Side-chain changes in a nanobody modelled against endoribonuclease YbeY

The target is endoribonuclease YbeY from an unclassified Candidatus Dependentiae bacterium.

Target sequence: MIFIKNSQKKIKIDINKIEQKLQKLLNFLKMKDFDVSLWFTTDTTIRKFNKKYRKKDKATDILSFPYHVHLKPGQKIEIKTEEDNNLGDIIISLKFVKKHSELDGVDFNLYINILLVHGIAHLLGYDHETDSDFKVMQKFEKSLLSEICGKN

Starting nanobody, numbered sequentially along the chain: QVQLVESGGGLVQAGGSLRLSCAASGFTGGIIAMAWYRQAPGKEREWVAAIIPLADVTRYADSVKGRFTISRDNAKNTVYLQMNSLKPEDTAVYYCNVASYSGRDIREDYWGQGTQVTVSA

All structures and binding effects described here are computed, and none has been measured.

Variant 1. Predicted affinity following L54G turns out far lower than that of the starting design, which is the first baseline. Leu54, in the binder's CDR2, rests against Glu141 and Lys142 on a target helix. With glycine there, the complex cannot be modelled with confidence. Leucine can cover the hydrocarbon stems of such charged residues, so its removal probably takes away an anchor and may also loosen the loop. Leu54 is retained.

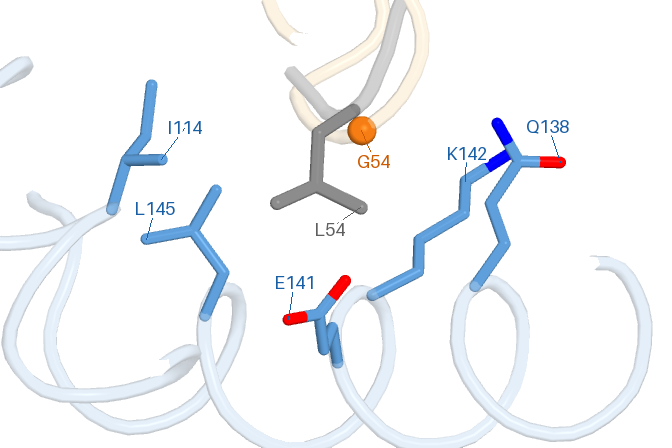
L54G near target Ile114, Gln138, Glu141, Lys142 and Leu145, with the old side chain in gray, the new one in orange and target residues in blue. In every panel, a dashed line is a polar contact in that particular model; the text counts only contacts that most of the models share.

Variant 2. The R107Q mutant looks about equal to the baseline in predicted binding. Arg107, in CDR3, forms a salt bridge with the target's Asp104, a hydrogen bond to Tyr111 and a contact with His100. Glutamine gives these up but keeps the backbone hydrogen bond to target Thr60 and the contacts with Asp61 and Phe96, while binder Arg59 comes to touch target Gly105. The retained interactions may matter more than those at the charged tip. The change is not adopted.

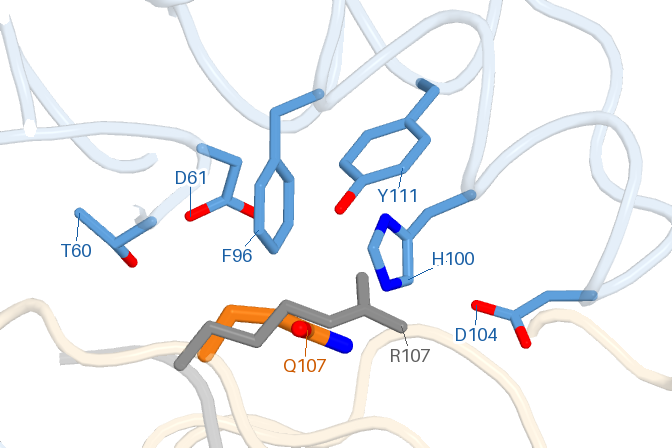
R107Q among target Thr60, Asp61, Phe96, His100, Asp104 and Tyr111.

Variant 3. The sequence containing S102G is predicted to bind more loosely. Ser102, in CDR3, has no persistent contact with the target in this baseline, yet the glycine variant yields no reliable binding arrangement. Lost contacts therefore do not explain the result. One possibility is that glycine makes the loop too flexible to hold its neighbours in place. Serine stays.

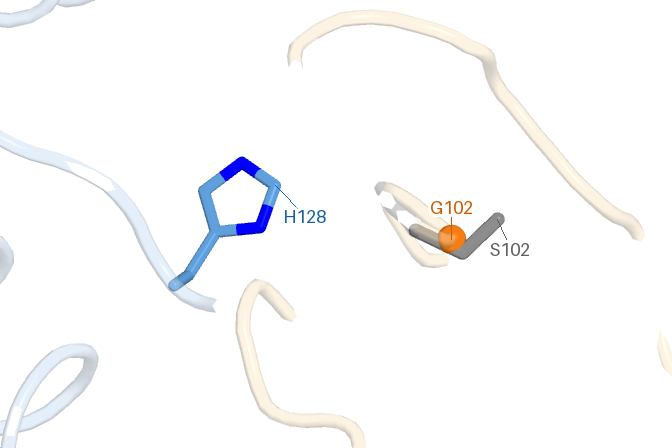
S102G shown with target His128.

Variant 4. The computed effect of T28N on binding is neutral. Thr28, in CDR1, only grazes the target's His128, Glu129, Thr130 and Phe134. Asparagine adds a hydrogen bond to the backbone of Glu129, and binder Ala33 gains contact with target Asp104. A hydrogen bond at the rim of an interface often just replaces one made with water, which may be why nothing is gained. The baseline is unchanged.

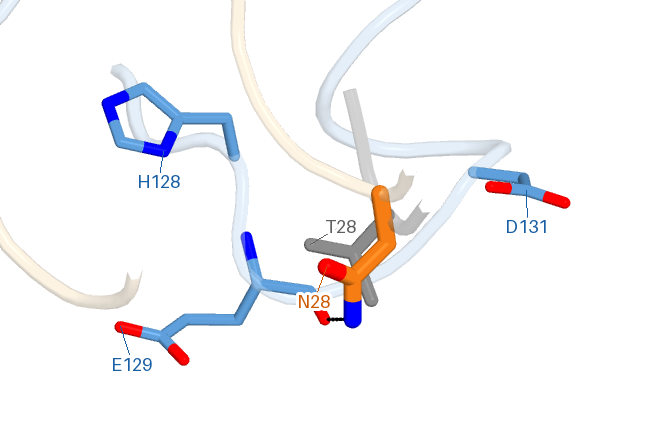
T28N beside target His128, Glu129 and Asp131.

Variant 5. Predicted affinity following V57E/I106N turns out higher. Position 57, in CDR2, only brushes the target's Leu110 as either valine or glutamate. In CDR3, Ile106 lies against target Arg54 and Lys56, whereas asparagine keeps the Lys56 contact and forms a hydrogen bond to Asn50. Binder Tyr101 loses its hydrogen bond to target Asp61. A polar side chain plausibly suits the polar surroundings of position 106 better than isoleucine, although neither change is tested alone. Both enter the baseline.

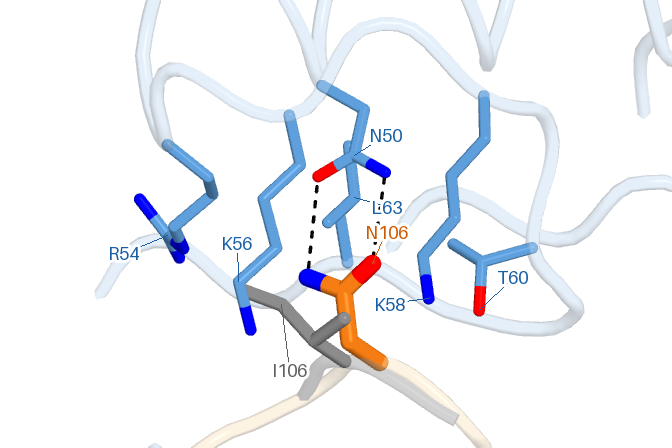
I106N among target Asn50, Arg54, Lys56, Lys58, Thr60 and Leu63.

Variant 6. The S102E mutant looks neither better nor worse in the predictions. In the new baseline, binder Ser102 forms a hydrogen bond to the target's Lys56, while glutamate finds no lasting partner. Elsewhere, binder Glu108 forms a salt bridge with that lysine, Tyr101 regains its bond to target Asp61, and Asn106 touches target Thr60. These gains may offset the loss. Ser102 is kept.

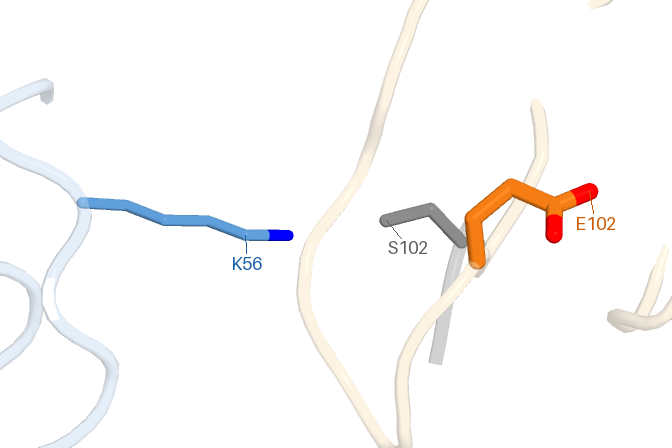
S102E shown with target Lys56.

Variant 7. The sequence containing Y101R is predicted to bind more tightly. Tyr101, in CDR3, lies against the target's His118. Arginine preserves that contact, reaches His128 and forms a salt bridge with Asp61. The gain comes despite the loss of hydrogen bonds from binder Tyr37 to target Asp104 and from the backbone of binder Gly103 to His128. Arginine probably suits this site because it can lie along the histidines while pairing its charge with the aspartate. Y101R is carried forward.

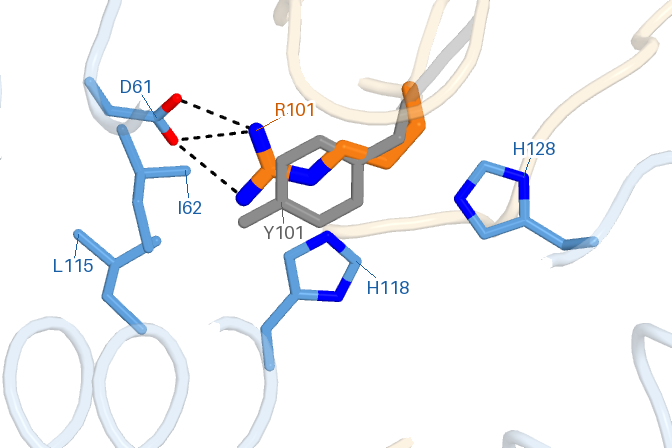
Y101R among target Asp61, Ile62, Leu115, His118 and His128.

Variant 8. The computed effect of L54D/R101E on binding is strongly detrimental. In the baseline, binder Leu54 nestles against the target's Ile114, Glu141, Lys142 and Leu145, and Arg101 pairs with target Asp61. The variant has no trustworthy modelled complex. Aspartate would bring a negative charge to a partly hydrophobic patch beside Glu141, and glutamate would face the like-charged Asp61. Either could be responsible, and neither is kept.

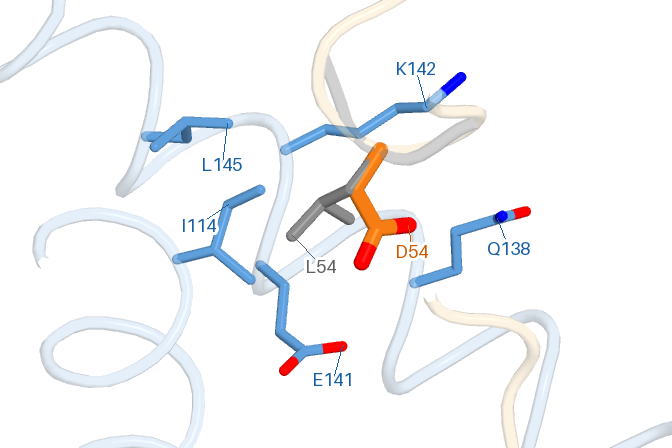
L54D, with the variant laid onto the earlier design's pose, near target Ile114, Gln138, Glu141, Lys142 and Leu145.

Variant 9. Predicted affinity following A33L turns out higher. Ala33, in CDR1, scarcely reaches the target's Asp104, whereas leucine sits against it. The hydrogen bond from binder Tyr37, in the framework, also shifts from the backbone of Asp104 to its side chain. The larger residue probably fills spare room and helps seat this target loop against the nanobody. Leu33 joins the baseline.

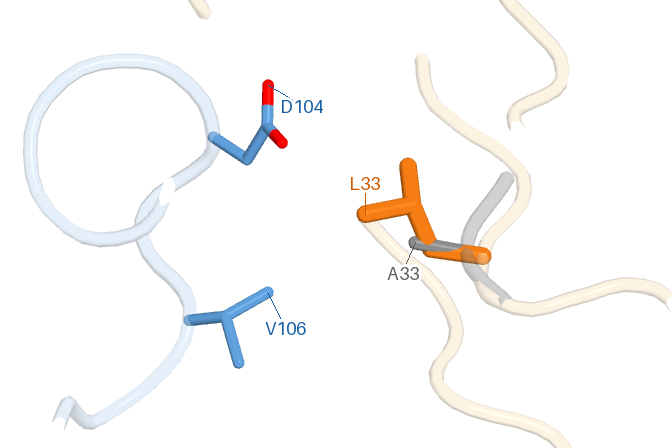
A33L beside target Asp104 and Val106.

Variant 10. The S102E mutant, now made on the baseline containing Leu33 and Arg101, looks equivalent in predicted binding. The hydrogen bond from binder Ser102 to the target's Lys56 is replaced by one from the glutamate's backbone, and no salt bridge forms between them. Together with variants 3 and 6, this suggests that the identity of the side chain matters less than avoiding glycine. Serine again remains.

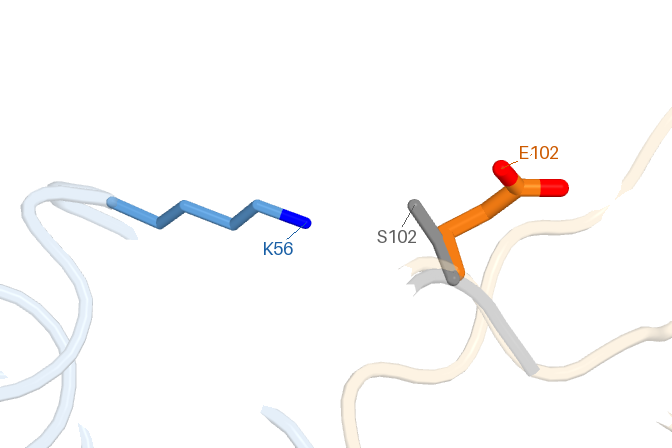
S102E next to target Lys56.

Variant 11. The sequence containing N106T is predicted to bind about as tightly as the baseline. Threonine reproduces the hydrogen bond from binder Asn106 to the target's Asn50 and the contact with Lys56. It loses touch with target Thr60, while binder Arg107 gains contact with target Asp61. Either small polar residue appears able to serve here, and Asn106 is retained.

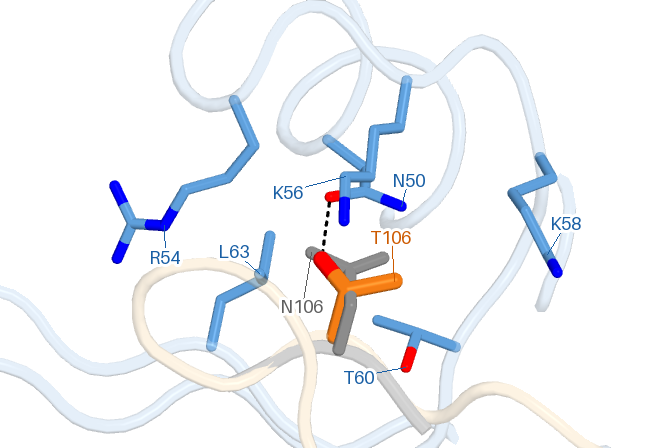
N106T among target Asn50, Arg54, Lys56, Lys58, Thr60 and Leu63.

Variant 12. The computed effect of G30A/D105G on binding is detrimental. In CDR1, alanine turns the glancing approach of Gly30 to the target's His128 into a firmer contact. In CDR3, Asp105 forms a salt bridge with target Arg54, lies against Ile62 and Leu63, and hydrogen-bonds to both the backbone and side chain of Ser64. Glycine keeps none of this. Binder Arg104 also loses its backbone bonds to target His122 and His128, and Ser102 its bond to target Lys56, although Arg101 gains one to target His118. Removal of the aspartate is the likelier cause, but the pair does not isolate it. Both changes are discarded.

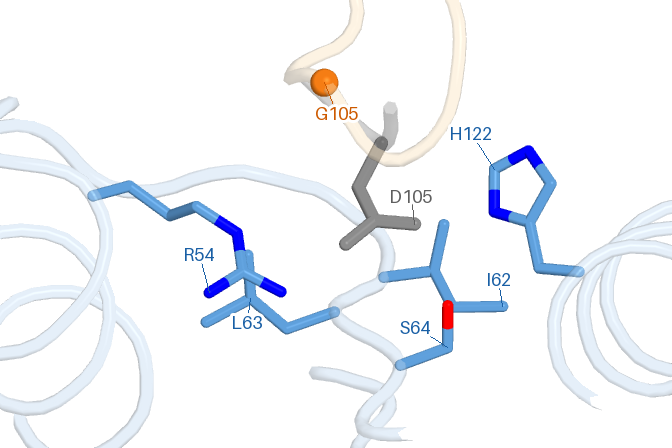
D105G among target Arg54, Ile62, Leu63, Ser64 and His122.

Variant 13. Predicted affinity following R101S turns out much lower. Serine touches and hydrogen-bonds to the target's His118, but loses the arginine's salt bridge with Asp61 and contact with His128. Binder Leu54 also slips away from target Ile114 and Leu145, and Ser102 releases target Lys56. New contacts from binder Ile31 to target Phe134 and from binder Glu108 to Lys56 evidently do not compensate. Serine probably lacks both the reach and the charge that serve this site. Arg101 stays.

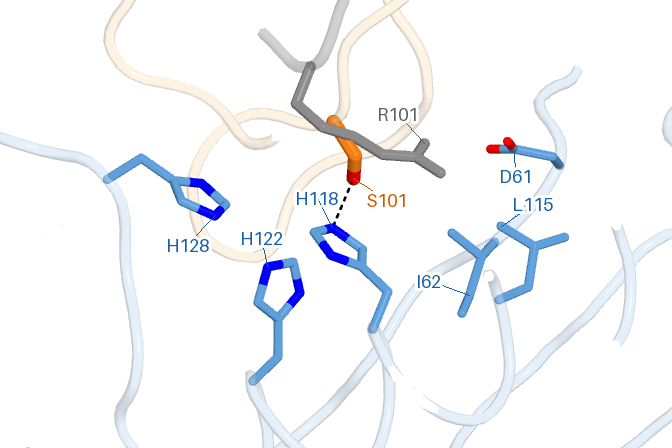
R101S among target Asp61, Ile62, Leu115, His118, His122 and His128.

Variant 14. The G29K/D109E mutant looks like a step backward in predicted binding. Gly29, in CDR1, hardly meets the target's His128, while lysine lies against Glu129 and hydrogen-bonds to its backbone. In CDR3, Glu109 adds a hydrogen bond to target His100 but, like Asp109, sits near the negative charge of target Asp104. Binder Asn106 loses contact with target Thr60. These mostly added contacts do not account for the decline, and it cannot be assigned to either change. The baseline stands.

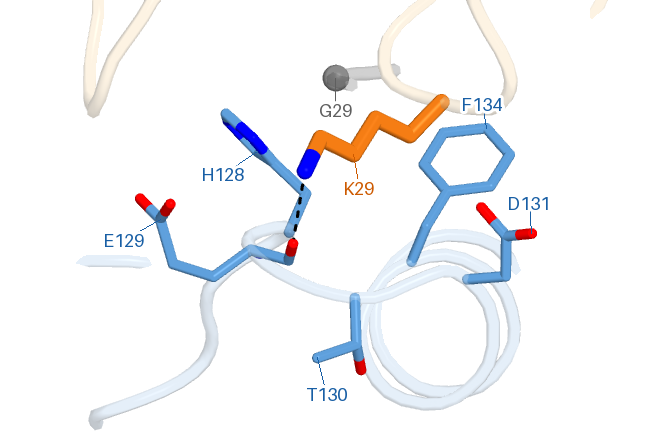
G29K beside target His128, Glu129, Thr130, Asp131 and Phe134.

Variant 15. The sequence containing E108Q is predicted to bind with essentially unchanged tightness. The salt bridge between Glu108, in CDR3, and the target's Lys58 becomes a hydrogen bond, and binder Asp105 loses its bond to the side chain of target Ser64. A neutral polar partner seems sufficient for this lysine. Glu108 is kept.

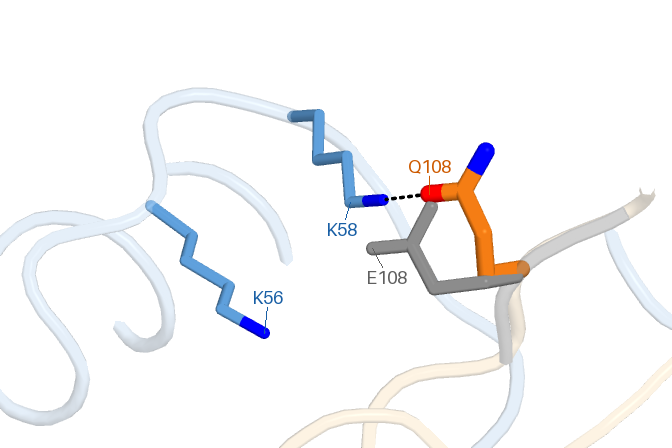
E108Q shown with target Lys56 and Lys58.

Variant 16. The computed effect of G29R/R101K on binding is strongly detrimental. Unlike Gly29, binder Arg29 spreads across the target from His128 to Asp131 and onto Phe134, with a hydrogen bond to the backbone of Glu129 and a salt bridge to Asp131. Binder Lys101 keeps the salt bridge with target Asp61 and the contact with His118 but no longer meets His128. Arginine's broad, flat tip may matter at position 101, or CDR1 may need the backbone freedom of Gly29, which is also replaced in variant 14. The pair cannot separate these explanations, and neither change is adopted.

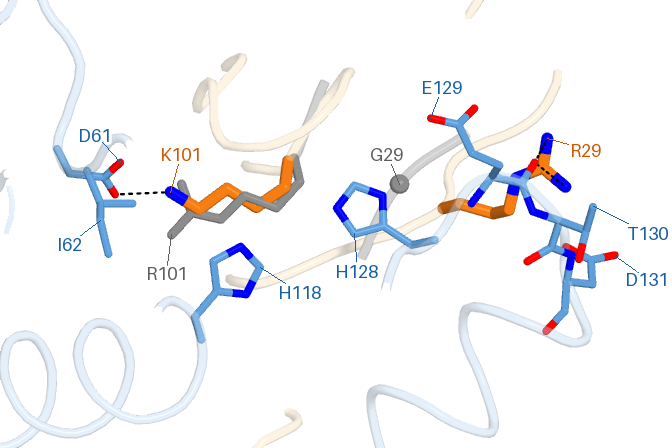
R101K and G29R with target Asp61, Ile62, His118, His128, Glu129, Thr130 and Asp131.

The best design overall is variant 9, which carries A33L/V57E/Y101R/I106N. It is predicted to bind far better than the starting nanobody, and its interface is modelled with confidence.

Final sequence: QVQLVESGGGLVQAGGSLRLSCAASGFTGGIILMAWYRQAPGKEREWVAAIIPLADETRYADSVKGRFTISRDNAKNTVYLQMNSLKPEDTAVYYCNVASRSGRDNREDYWGQGTQVTVSA

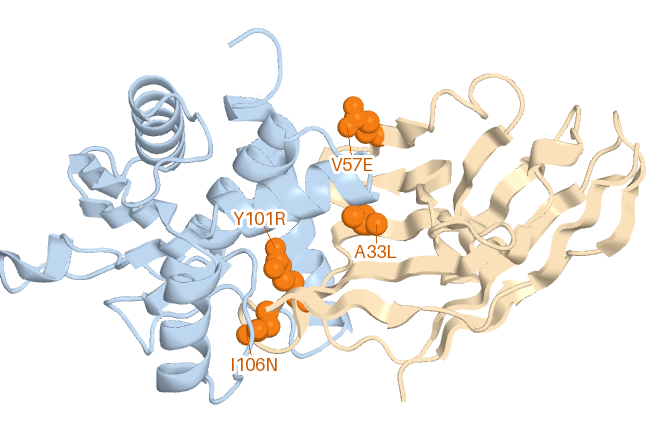
The whole final complex, with the target in pale blue, the binder in pale orange and the side chains that differ from the start as orange spheres.

Against this target, the predictions favor a hydrophobic anchor in CDR2 and a largely polar CDR3. The clearest preferences are for leucine at binder position 54, against the target patch from Ile114 to Glu141, Lys142 and Leu145, and arginine at 101, spanning target Asp61, His118 and His128. Leucine is preferred to alanine at binder position 33, where it joins Tyr37 and Trp47 around target Asp104. With less certainty, because the evidence comes from paired changes, the predictions favor aspartate at 105, facing target Arg54 and Ser64, and a small polar residue at 106, facing target Asn50. Binder positions 107 and 108 tolerate glutamine despite losing their salt bridges.

The predictions disfavor glycine at binder positions 54 and 102 and serine at 101. Acidic residues at 54 and 101, lysine at 101, and the paired changes that put a long basic residue at 29 also warrant caution. Extra contacts from CDR1 to the target loop around Glu129 bring no predicted gain in any variant that makes them.